# Designing a minibinder for a Photorhabdus TrfB domain protein

The target is the TrfB transcriptional repressor protein domain-containing protein from Photorhabdus.

Target sequence: MVTIKRVSQAEWDSVYQALKGCTVTTLEIAYAVLVEGRKAVHVSNERNVTRQNIYAAVKRVTNILEEQNVDGLEAVNVLLPPDLAEKVREMAKPYMKEKKE

Starting binder sequence: NHRPLTEEEEEELIESLYLGDFDMFAALVKAGAMSRAEAARNMTDHSRIVEAGDREGLIRFLRRIIARYGAKSPRATAIGELQIALLRQ

Here is the predicted structure of the unmutated complex.
Amino acid sequence: MVTIKRVSQAEWDSVYQALKGCTVTTLEIAYAVLVEGRKAVHVSNERNVTRQNIYAAVKRVTNILEEQNVDGLEAVNVLLPPDLAEKVREMAKPYMKEKKE
Amino acid sequence: NHRPLTEEEEEELIESLYLGDFDMFAALVKAGAMSRAEAARNMTDHSRIVEAGDREGLIRFLRRIIARYGAKSPRATAIGELQIALLRQ
Repeated sequence: MVTIKRVSQAEWDSVYQALKGCTVTTLEIAYAVLVEGRKAVHVSNERNVTRQNIYAAVKRVTNILEEQNVDGLEAVNVLLPPDLAEKVREMAKPYMKEKKE
Repeated sequence: NHRPLTEEEEEELIESLYLGDFDMFAALVKAGAMSRAEAARNMTDHSRIVEAGDREGLIRFLRRIIARYGAKSPRATAIGELQIALLRQ
């Protein structure tokens, strides 16, 4: 299950220069969700924006953060049928550190 | 099996549906299988289905996307199949 990884205020401040390409509105929405931990439905109601727009803003900022810090990876623990587990491993390959065998 | 989702569980499900589909569309655009404009239209259609709560409609939508565009992006196919699996739990 894909979930949002929250961002500390310190992390946000450290990458802010990379975020300057985003609109103010994008950054305000992403900050509310990622740093303040607010739920998308509440942000949607307060700012009169769709959940689609909120998750688009969050994804844009999250992609920039991933470009800045590979160590922001998170382990996922799910049970999947074997063919789906193989597809998930393909998605994960660029981020895996393989051992010699 | 018929336990109602808590408000928090429902929000997490909706979040996963949006984020996973955005990852799928981004992979299709990156692979050249779908233009940005086409992806935006598909994301709008996706949003309408998600907001309507139509799980079967969303499964059909994702299968159509995979069938039409998935050959050009193994990553997008993998994401779409994972999203379908989540919906069928």

All structures and effects on binding described here are computed predictions, not laboratory measurements.

## Candidate 1

Q: Binder Tyr18, on helix 1, rests against target Arg51, Gln52 and Tyr55, while binder Met43, on helix 2, grazes that glutamine. What follows from swapping Tyr18 to Val and Met43 to Gln?

A: Predicted binding is far weaker than at the start, and the binder cannot be placed reliably. Valine probably cannot cover the surface the ring did, though either swap could contribute.

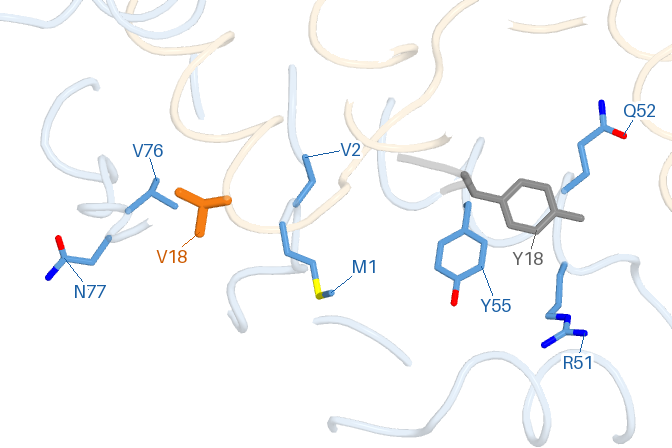
Tyr18 to Val, overlaid on the earlier pose, with the old side chain gray, the new one orange and target residues, including Arg51, Gln52 and Tyr55, blue. Dashes in these pictures mark polar contacts in a single prediction; the text counts only contacts that most of the models share.

## Candidate 2

Q: On binder helix 1, Glu11 touches target Val41 and forms a salt bridge with target Arg51, which binder Tyr18 also contacts. How do Glu11 to Leu and Tyr18 to Thr fare?

A: They are predicted to destabilize the complex severely, leaving no trustworthy arrangement. A negative charge and an aromatic ring vanish together, and either loss might be responsible.

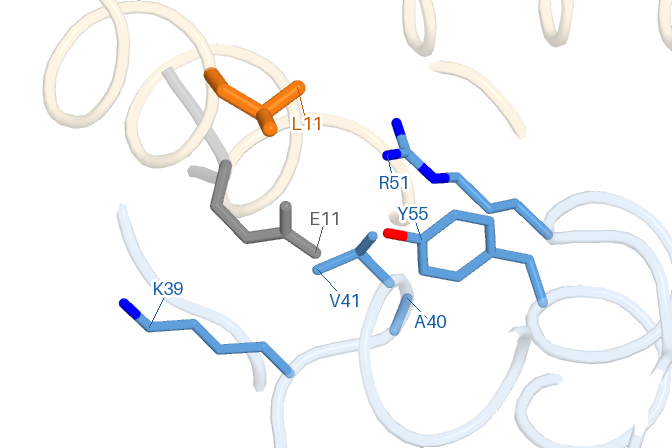
Glu11 to Leu, near target Lys39, Val41 and Arg51.

## Candidate 3

Q: Binder Glu15, on helix 1, hydrogen-bonds to the backbone of target Ile4 and lies against both Ile4 and Tyr55. What does Glu15 to Asp do?

A: It gives a much poorer predicted binder with uncertain placement. Aspartate keeps the charge but is one carbon shorter, suggesting that reach matters in this sequence.

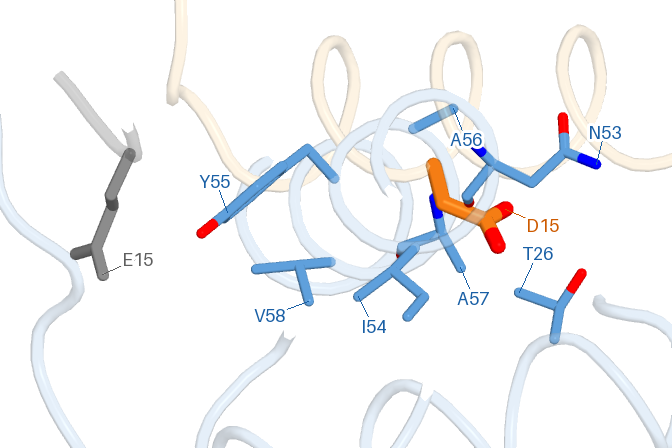
Glu15 to Asp, overlaid on the earlier pose near target Ile54, Tyr55 and Ala56.

## Candidate 4

Q: Binder Ala37, on helix 2, has no lasting target contact. What if Ala37 to Arg accompanies Glu15 to Asp, at the position beside target Ile4 and Tyr55?

A: The pair is far inferior by the score, and no dependable complex emerges. The aspartate alone was enough for a large loss, and the arginine does not rescue it.

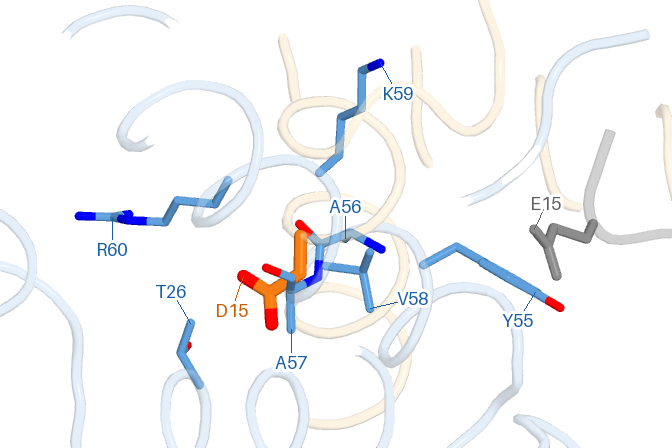
Glu15 to Asp, overlaid on the earlier pose near target Tyr55, Val58 and Lys59.

## Candidate 5

Q: Suppose only binder Glu11 changes, the neighbour of target Val41 and charge partner of target Arg51. How does Glu11 to Tyr compare with the starting design?

A: Predicted binding is weaker, though the drop is smaller than the previous ones. The new contacts are uncertain, but a neutral ring cannot form a salt bridge, which may explain the loss.

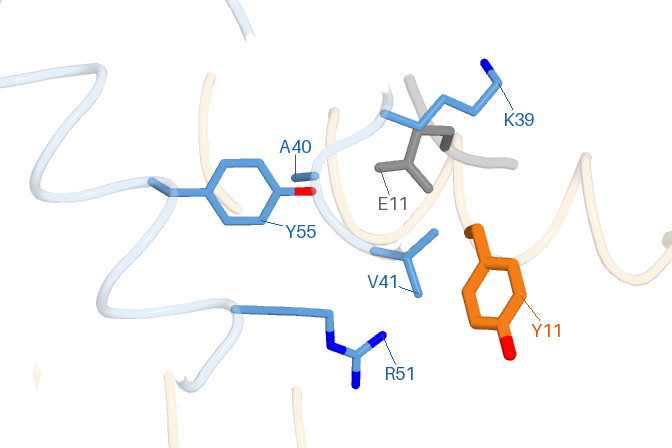
Glu11 to Tyr, with target Lys39, Val41 and Arg51.

## Candidate 6

Q: Binder Ser16, on helix 1, hydrogen-bonds to the backbone of target Val2, and binder Thr44, on helix 2, just brushes target Gln52. What comes of Ser16 to Ala with Thr44 to Asn?

A: The swaps are predicted to stabilize the complex, and both enter the parent sequence, the best design so far on which candidates are built. Ala16 sits against target Met1, and Asn44 hydrogen-bonds to target Gln52. A methyl group suits methionine, and two amides pair readily, so either swap could supply the gain.

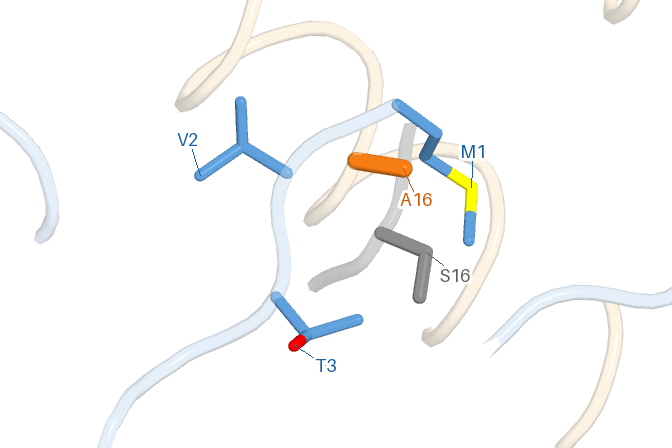
Ser16 to Ala, beside target Met1, Val2 and Thr3.

## Candidate 7

Q: Gly57, on binder helix 3, makes no consistent contact with the target. Does Gly57 to Ala matter?

A: Yes, it is predicted to diminish binding greatly relative to the parent sequence, and the docking becomes unreliable. Contacts do not explain this, although the binder's own fold may need glycine's small size or flexibility here.

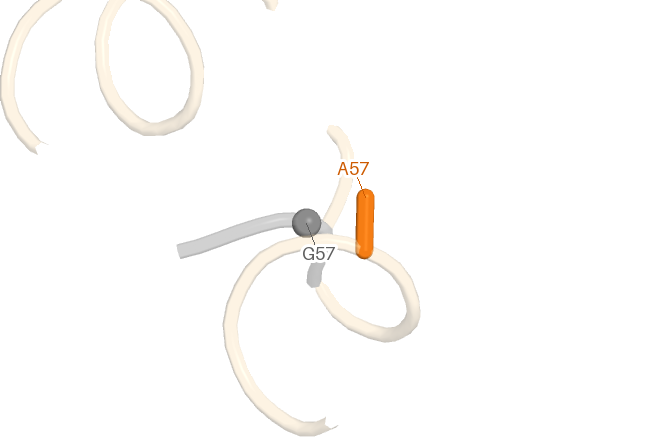
Gly57 to Ala, overlaid on the earlier pose, with no target residue close enough to draw.

## Candidate 8

Q: Binder Tyr18 now leans on target Gln52 and Tyr55, while Ser47, on binder helix 2, touches and hydrogen-bonds to that glutamine. What about Tyr18 to Leu with Ser47 to Lys?

A: This is a far poorer predicted binder, with no settled position on the target. Leucine lacks the flat ring, and lysine may be too long to replace serine's bond, but their effects cannot be separated.

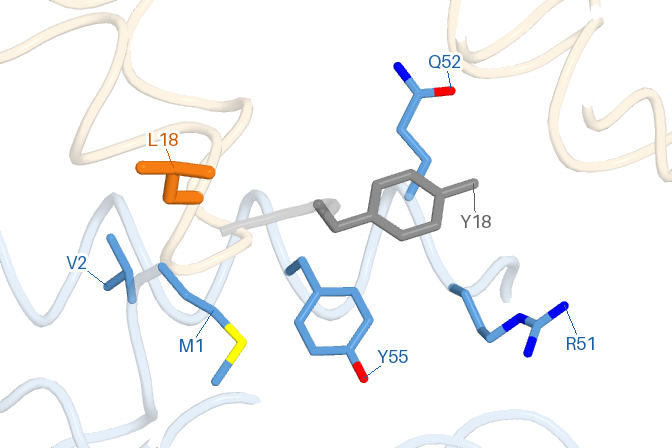
Tyr18 to Leu, overlaid on the earlier pose near target Arg51, Gln52 and Tyr55.

## Candidate 9

Q: On binder helix 1, Ala16 contacts target Met1 and Gly20 only skims target Val2. How does the complex respond to Ala16 to Ile and Gly20 to Glu?

A: Predicted binding is much weaker, and the geometry is unresolved. Branched isoleucine might crowd the start of the target chain, or glutamate's charge might sit poorly beside a nonpolar valine.

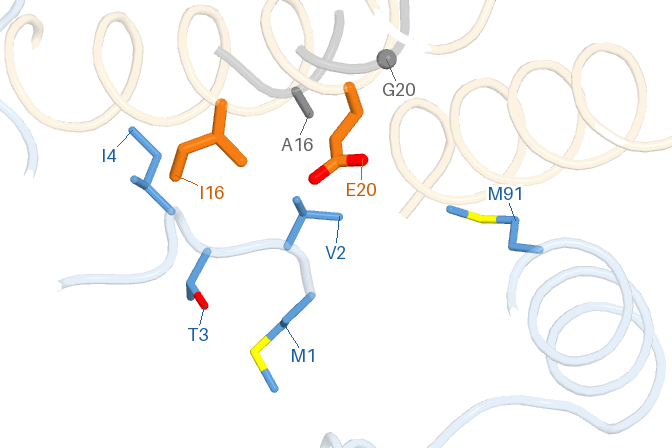
Ala16 to Ile and Gly20 to Glu, near target Met1, Val2, Thr3 and Ile4.

## Candidate 10

Q: His2 lies in a loop at the binder's beginning, with no persistent target partner. What is the effect of His2 to Pro?

A: By the score it is far inferior to the parent sequence, and no reliable binding mode appears. The contacts offer no explanation; proline's restriction of the backbone is one possibility.

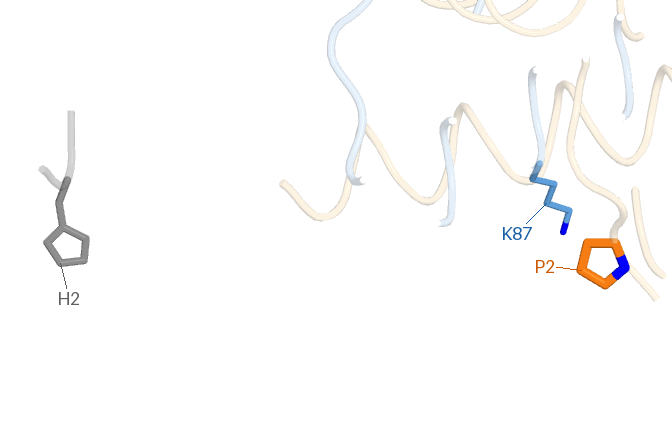
His2 to Pro, overlaid on the earlier pose near target Lys87.

## Candidate 11

Q: Leu82, on binder helix 4, has no regular contact with the target. What happens with Leu82 to Glu?

A: The swap is predicted to boost binding and joins the parent sequence. Glu82 has no regular target contact either, so the interface does not account for the gain. A charged side chain may simply suit this part of the binder.

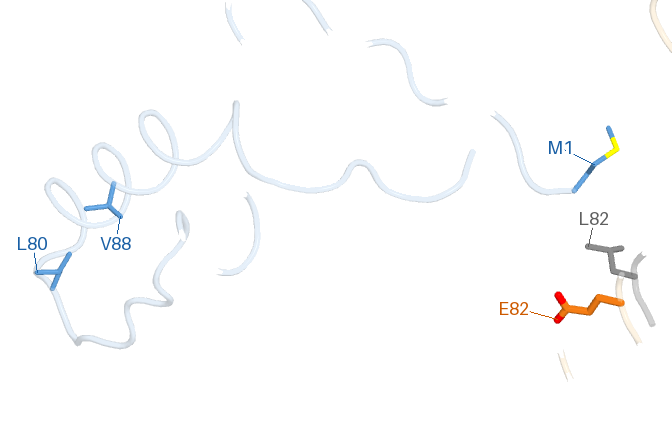
Leu82 to Glu, with target Met1, Leu80 and Val88.

## Candidate 12

Q: Binder Leu19, on helix 1, nestles among target Val2, Thr3, Tyr55 and Lys59, and binder Leu86, on helix 4, meets target Met1. Where do Leu19 to His and Leu86 to Arg lead?

A: They are predicted to destabilize the complex greatly. His19 keeps target Tyr55 and Lys59 and bonds to the tyrosine's backbone, but loses Val2 and Thr3. Neither Arg86 nor binder Ala16 holds target Met1. Binder Glu15 loses a hydrogen bond to target Tyr55, while binder Glu11 gains one, plus a salt bridge to target Arg51. The new polar links apparently cannot repay the lost nonpolar grip on the target's first residues.

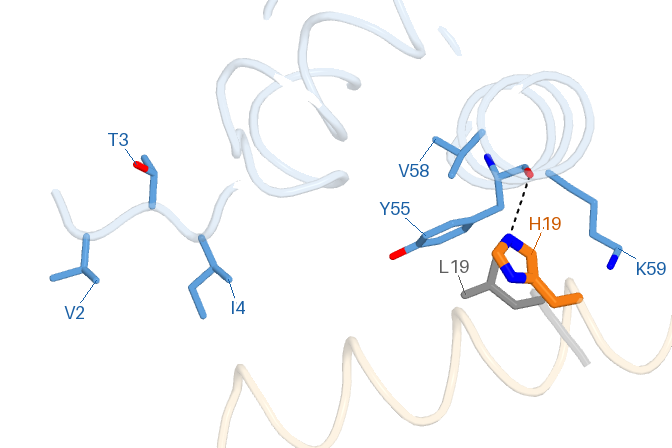
Leu19 to His, among target Val2, Thr3, Tyr55 and Lys59.

## Candidate 13

Q: In the parent sequence, Glu15 touches target Ile4 and Tyr55 and hydrogen-bonds to the latter, while binder Tyr18 covers target Gln52 and Tyr55. How do Glu15 to Asp and Tyr18 to Ser perform?

A: Together they make a much poorer predicted binder whose contacts cannot be assigned. Little serine probably leaves the ring's space empty, though the aspartate may share the blame.

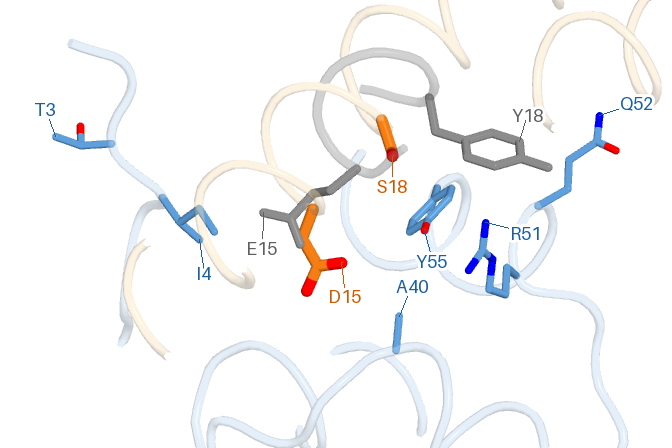
Glu15 to Asp and Tyr18 to Ser, facing target Ile4, Gln52 and Tyr55.

## Candidate 14

Q: Asp23, on binder helix 1, forms a salt bridge with target Lys59, as Glu51, on binder helix 2, does with target Arg51. What results from Asp23 to Gly and Glu51 to Ala?

A: Predicted binding is far weaker, without a credible docked structure. Removing both charge pairs is the likely cause, and glycine may also loosen the helix.

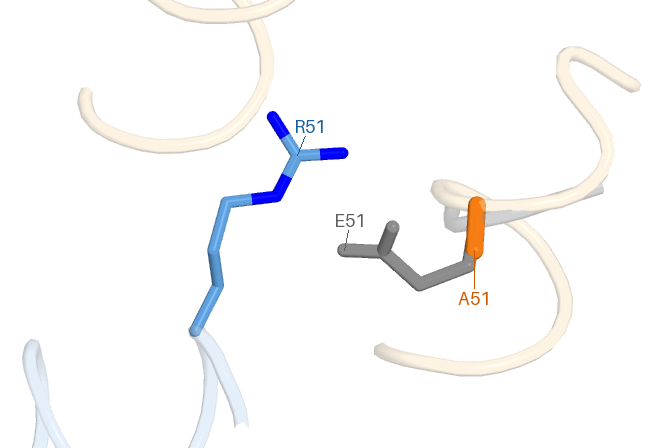
Glu51 to Ala, overlaid on the earlier pose near target Arg51.

## Candidate 15

Q: Take binder Tyr18, against target Gln52 and Tyr55, and binder Asp23, paired with target Lys59. What do Tyr18 to Asn and Asp23 to Ile bring?

A: They are predicted to diminish binding sharply, and the binder's location is in doubt. Asparagine offers less surface than tyrosine and isoleucine carries no charge, so both are plausible causes.

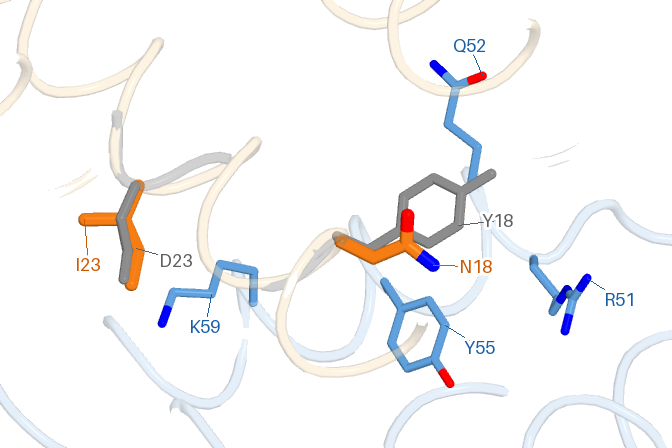
Tyr18 to Asn and Asp23 to Ile, overlaid on the earlier pose near target Gln52, Tyr55 and Lys59.

## Candidate 16

Q: Phe22, on binder helix 1, lies across target Tyr55, Ala56 and Lys59, and binder Glu51 pairs with target Arg51. How about Phe22 to Leu with Glu51 to Tyr?

A: This candidate is far inferior by the score and yields no dependable interface. Leucine may cover the target helix less fully, and tyrosine cannot keep the salt bridge.

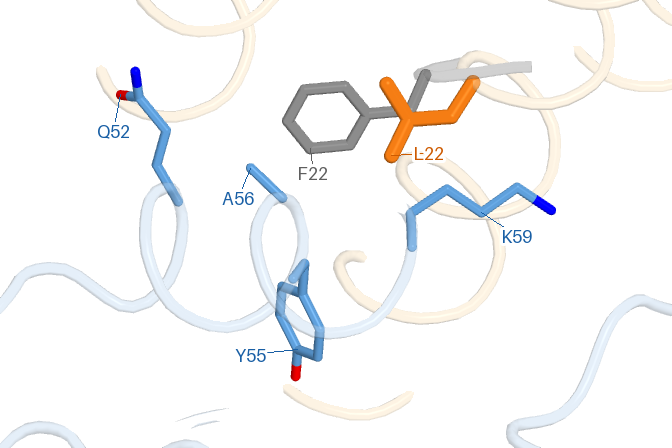
Phe22 to Leu, beside target Tyr55, Ala56 and Lys59.

## Candidate 17

Q: With binder Phe22 on target Tyr55, Ala56 and Lys59, and binder Met43 scarcely reaching target Gln52, what follows from Phe22 to Val and Met43 to Ser?

A: The pair is predicted to destabilize the complex heavily, leaving its arrangement unclear. A second loss without the phenyl ring suggests that it matters, although Phe22 is never swapped alone.

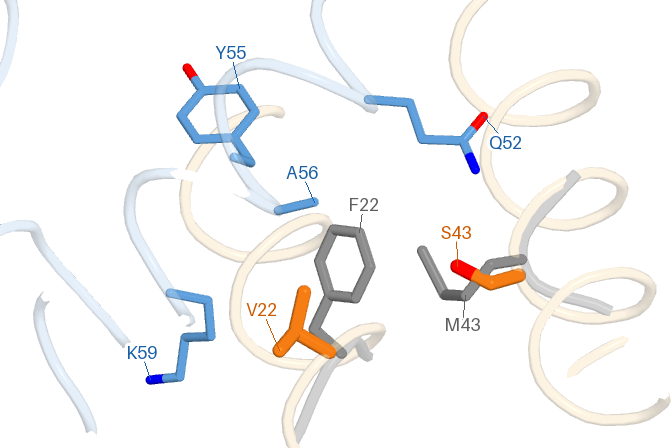
Phe22 to Val and Met43 to Ser, overlaid on the earlier pose near target Gln52, Tyr55, Ala56 and Lys59.

## Candidate 18

Q: Binder Glu15 contacts target Ile4 and hydrogen-bonds to target Tyr55, while binder Gly20 hardly meets target Val2. What do Glu15 to Asp and Gly20 to Leu do?

A: Predicted binding is stronger, and both swaps pass into the parent sequence. Asp15 keeps the glutamate's contacts, and Leu20 presses against target Val2. The backbone of binder Met43 gains a hydrogen bond to target Gln52 as binder Ser47 loses its own, and binder Leu19 leaves target Tyr55.

Leucine against valine is a plausible source of the gain, but that swap is not tested alone. Aspartate's earlier cost seems to depend on the surrounding sequence: in the starting design, the glutamate reached the backbone of target Ile4, a bond already absent here.

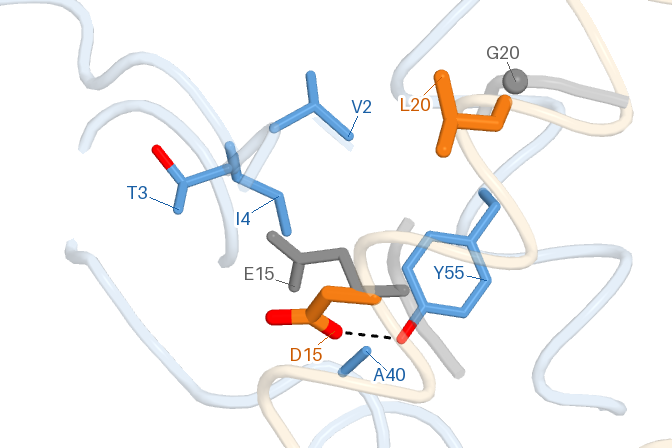
Glu15 to Asp and Gly20 to Leu, with target Val2, Ile4 and Tyr55.

## Candidate 19

Q: On binder helix 4, Glu82 now lightly brushes target Val2, and Leu86 rests on target Met1. What is the result of Glu82 to Lys and Leu86 to Glu?

A: It is a far poorer predicted binder than the parent sequence, with no secure placement. As in candidate 12, a charge at position 86 may spoil the contact with methionine, though reversing the charge at 82 could also matter.

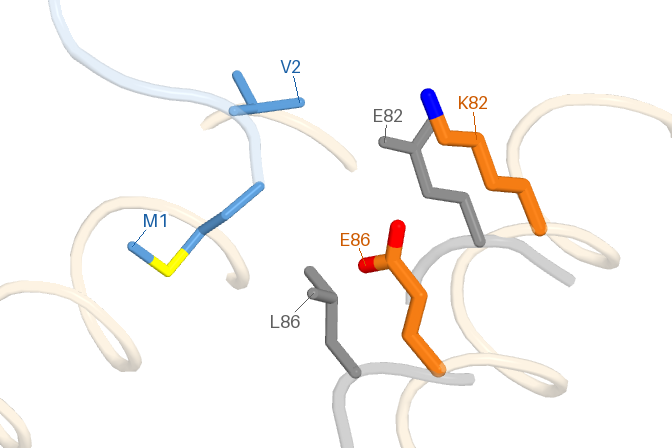
Leu86 to Glu and Glu82 to Lys, near target Met1 and Val2.

## What the target wants from a binder

Candidate 18 is the best design overall, with far stronger predicted binding than the start and a confidently modelled interface. It carries Glu15 to Asp, Ser16 to Ala, Gly20 to Leu, Thr44 to Asn and Leu82 to Glu.

Final binder sequence: NHRPLTEEEEEELIDALYLLDFDMFAALVKAGAMSRAEAARNMNDHSRIVEAGDREGLIRFLRRIIARYGAKSPRATAIGEEQIALLRQ

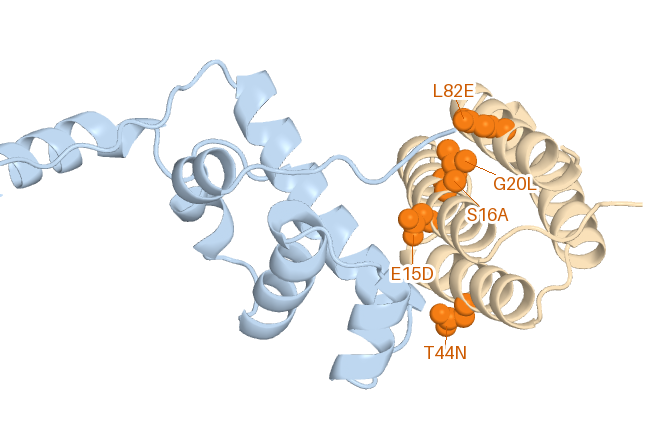
The whole final complex, with the target pale blue, the binder pale orange and side chains that differ from the start as orange spheres.

The predictions favor an interface carried mainly by binder helix 1. Its aromatic Tyr18 and Phe22 cover the target helix around Tyr55, and its Asp15 hydrogen-bonds to that tyrosine, though aspartate is favored only in the design that also has Leu20. Nonpolar binder Ala16, Leu19, Leu20 and Leu86 hold the target's opening stretch, Met1 to Ile4.

Around this core, the predictions favor complementary polar groups. Binder Asn44 and the Met43 backbone hydrogen-bond to target Gln52, with the binder's small Ser47 alongside. Acidic binder Glu11, Asp23 and Glu51 pair with target Lys39, Lys59 and Arg51, respectively.

They disfavor replacing the aromatic rings, removing those acids, or putting polar or charged side chains against the target's first residues, although much of this evidence comes from paired swaps. Away from the interface, they also disfavor proline at binder position 2 and alanine in place of binder Gly57.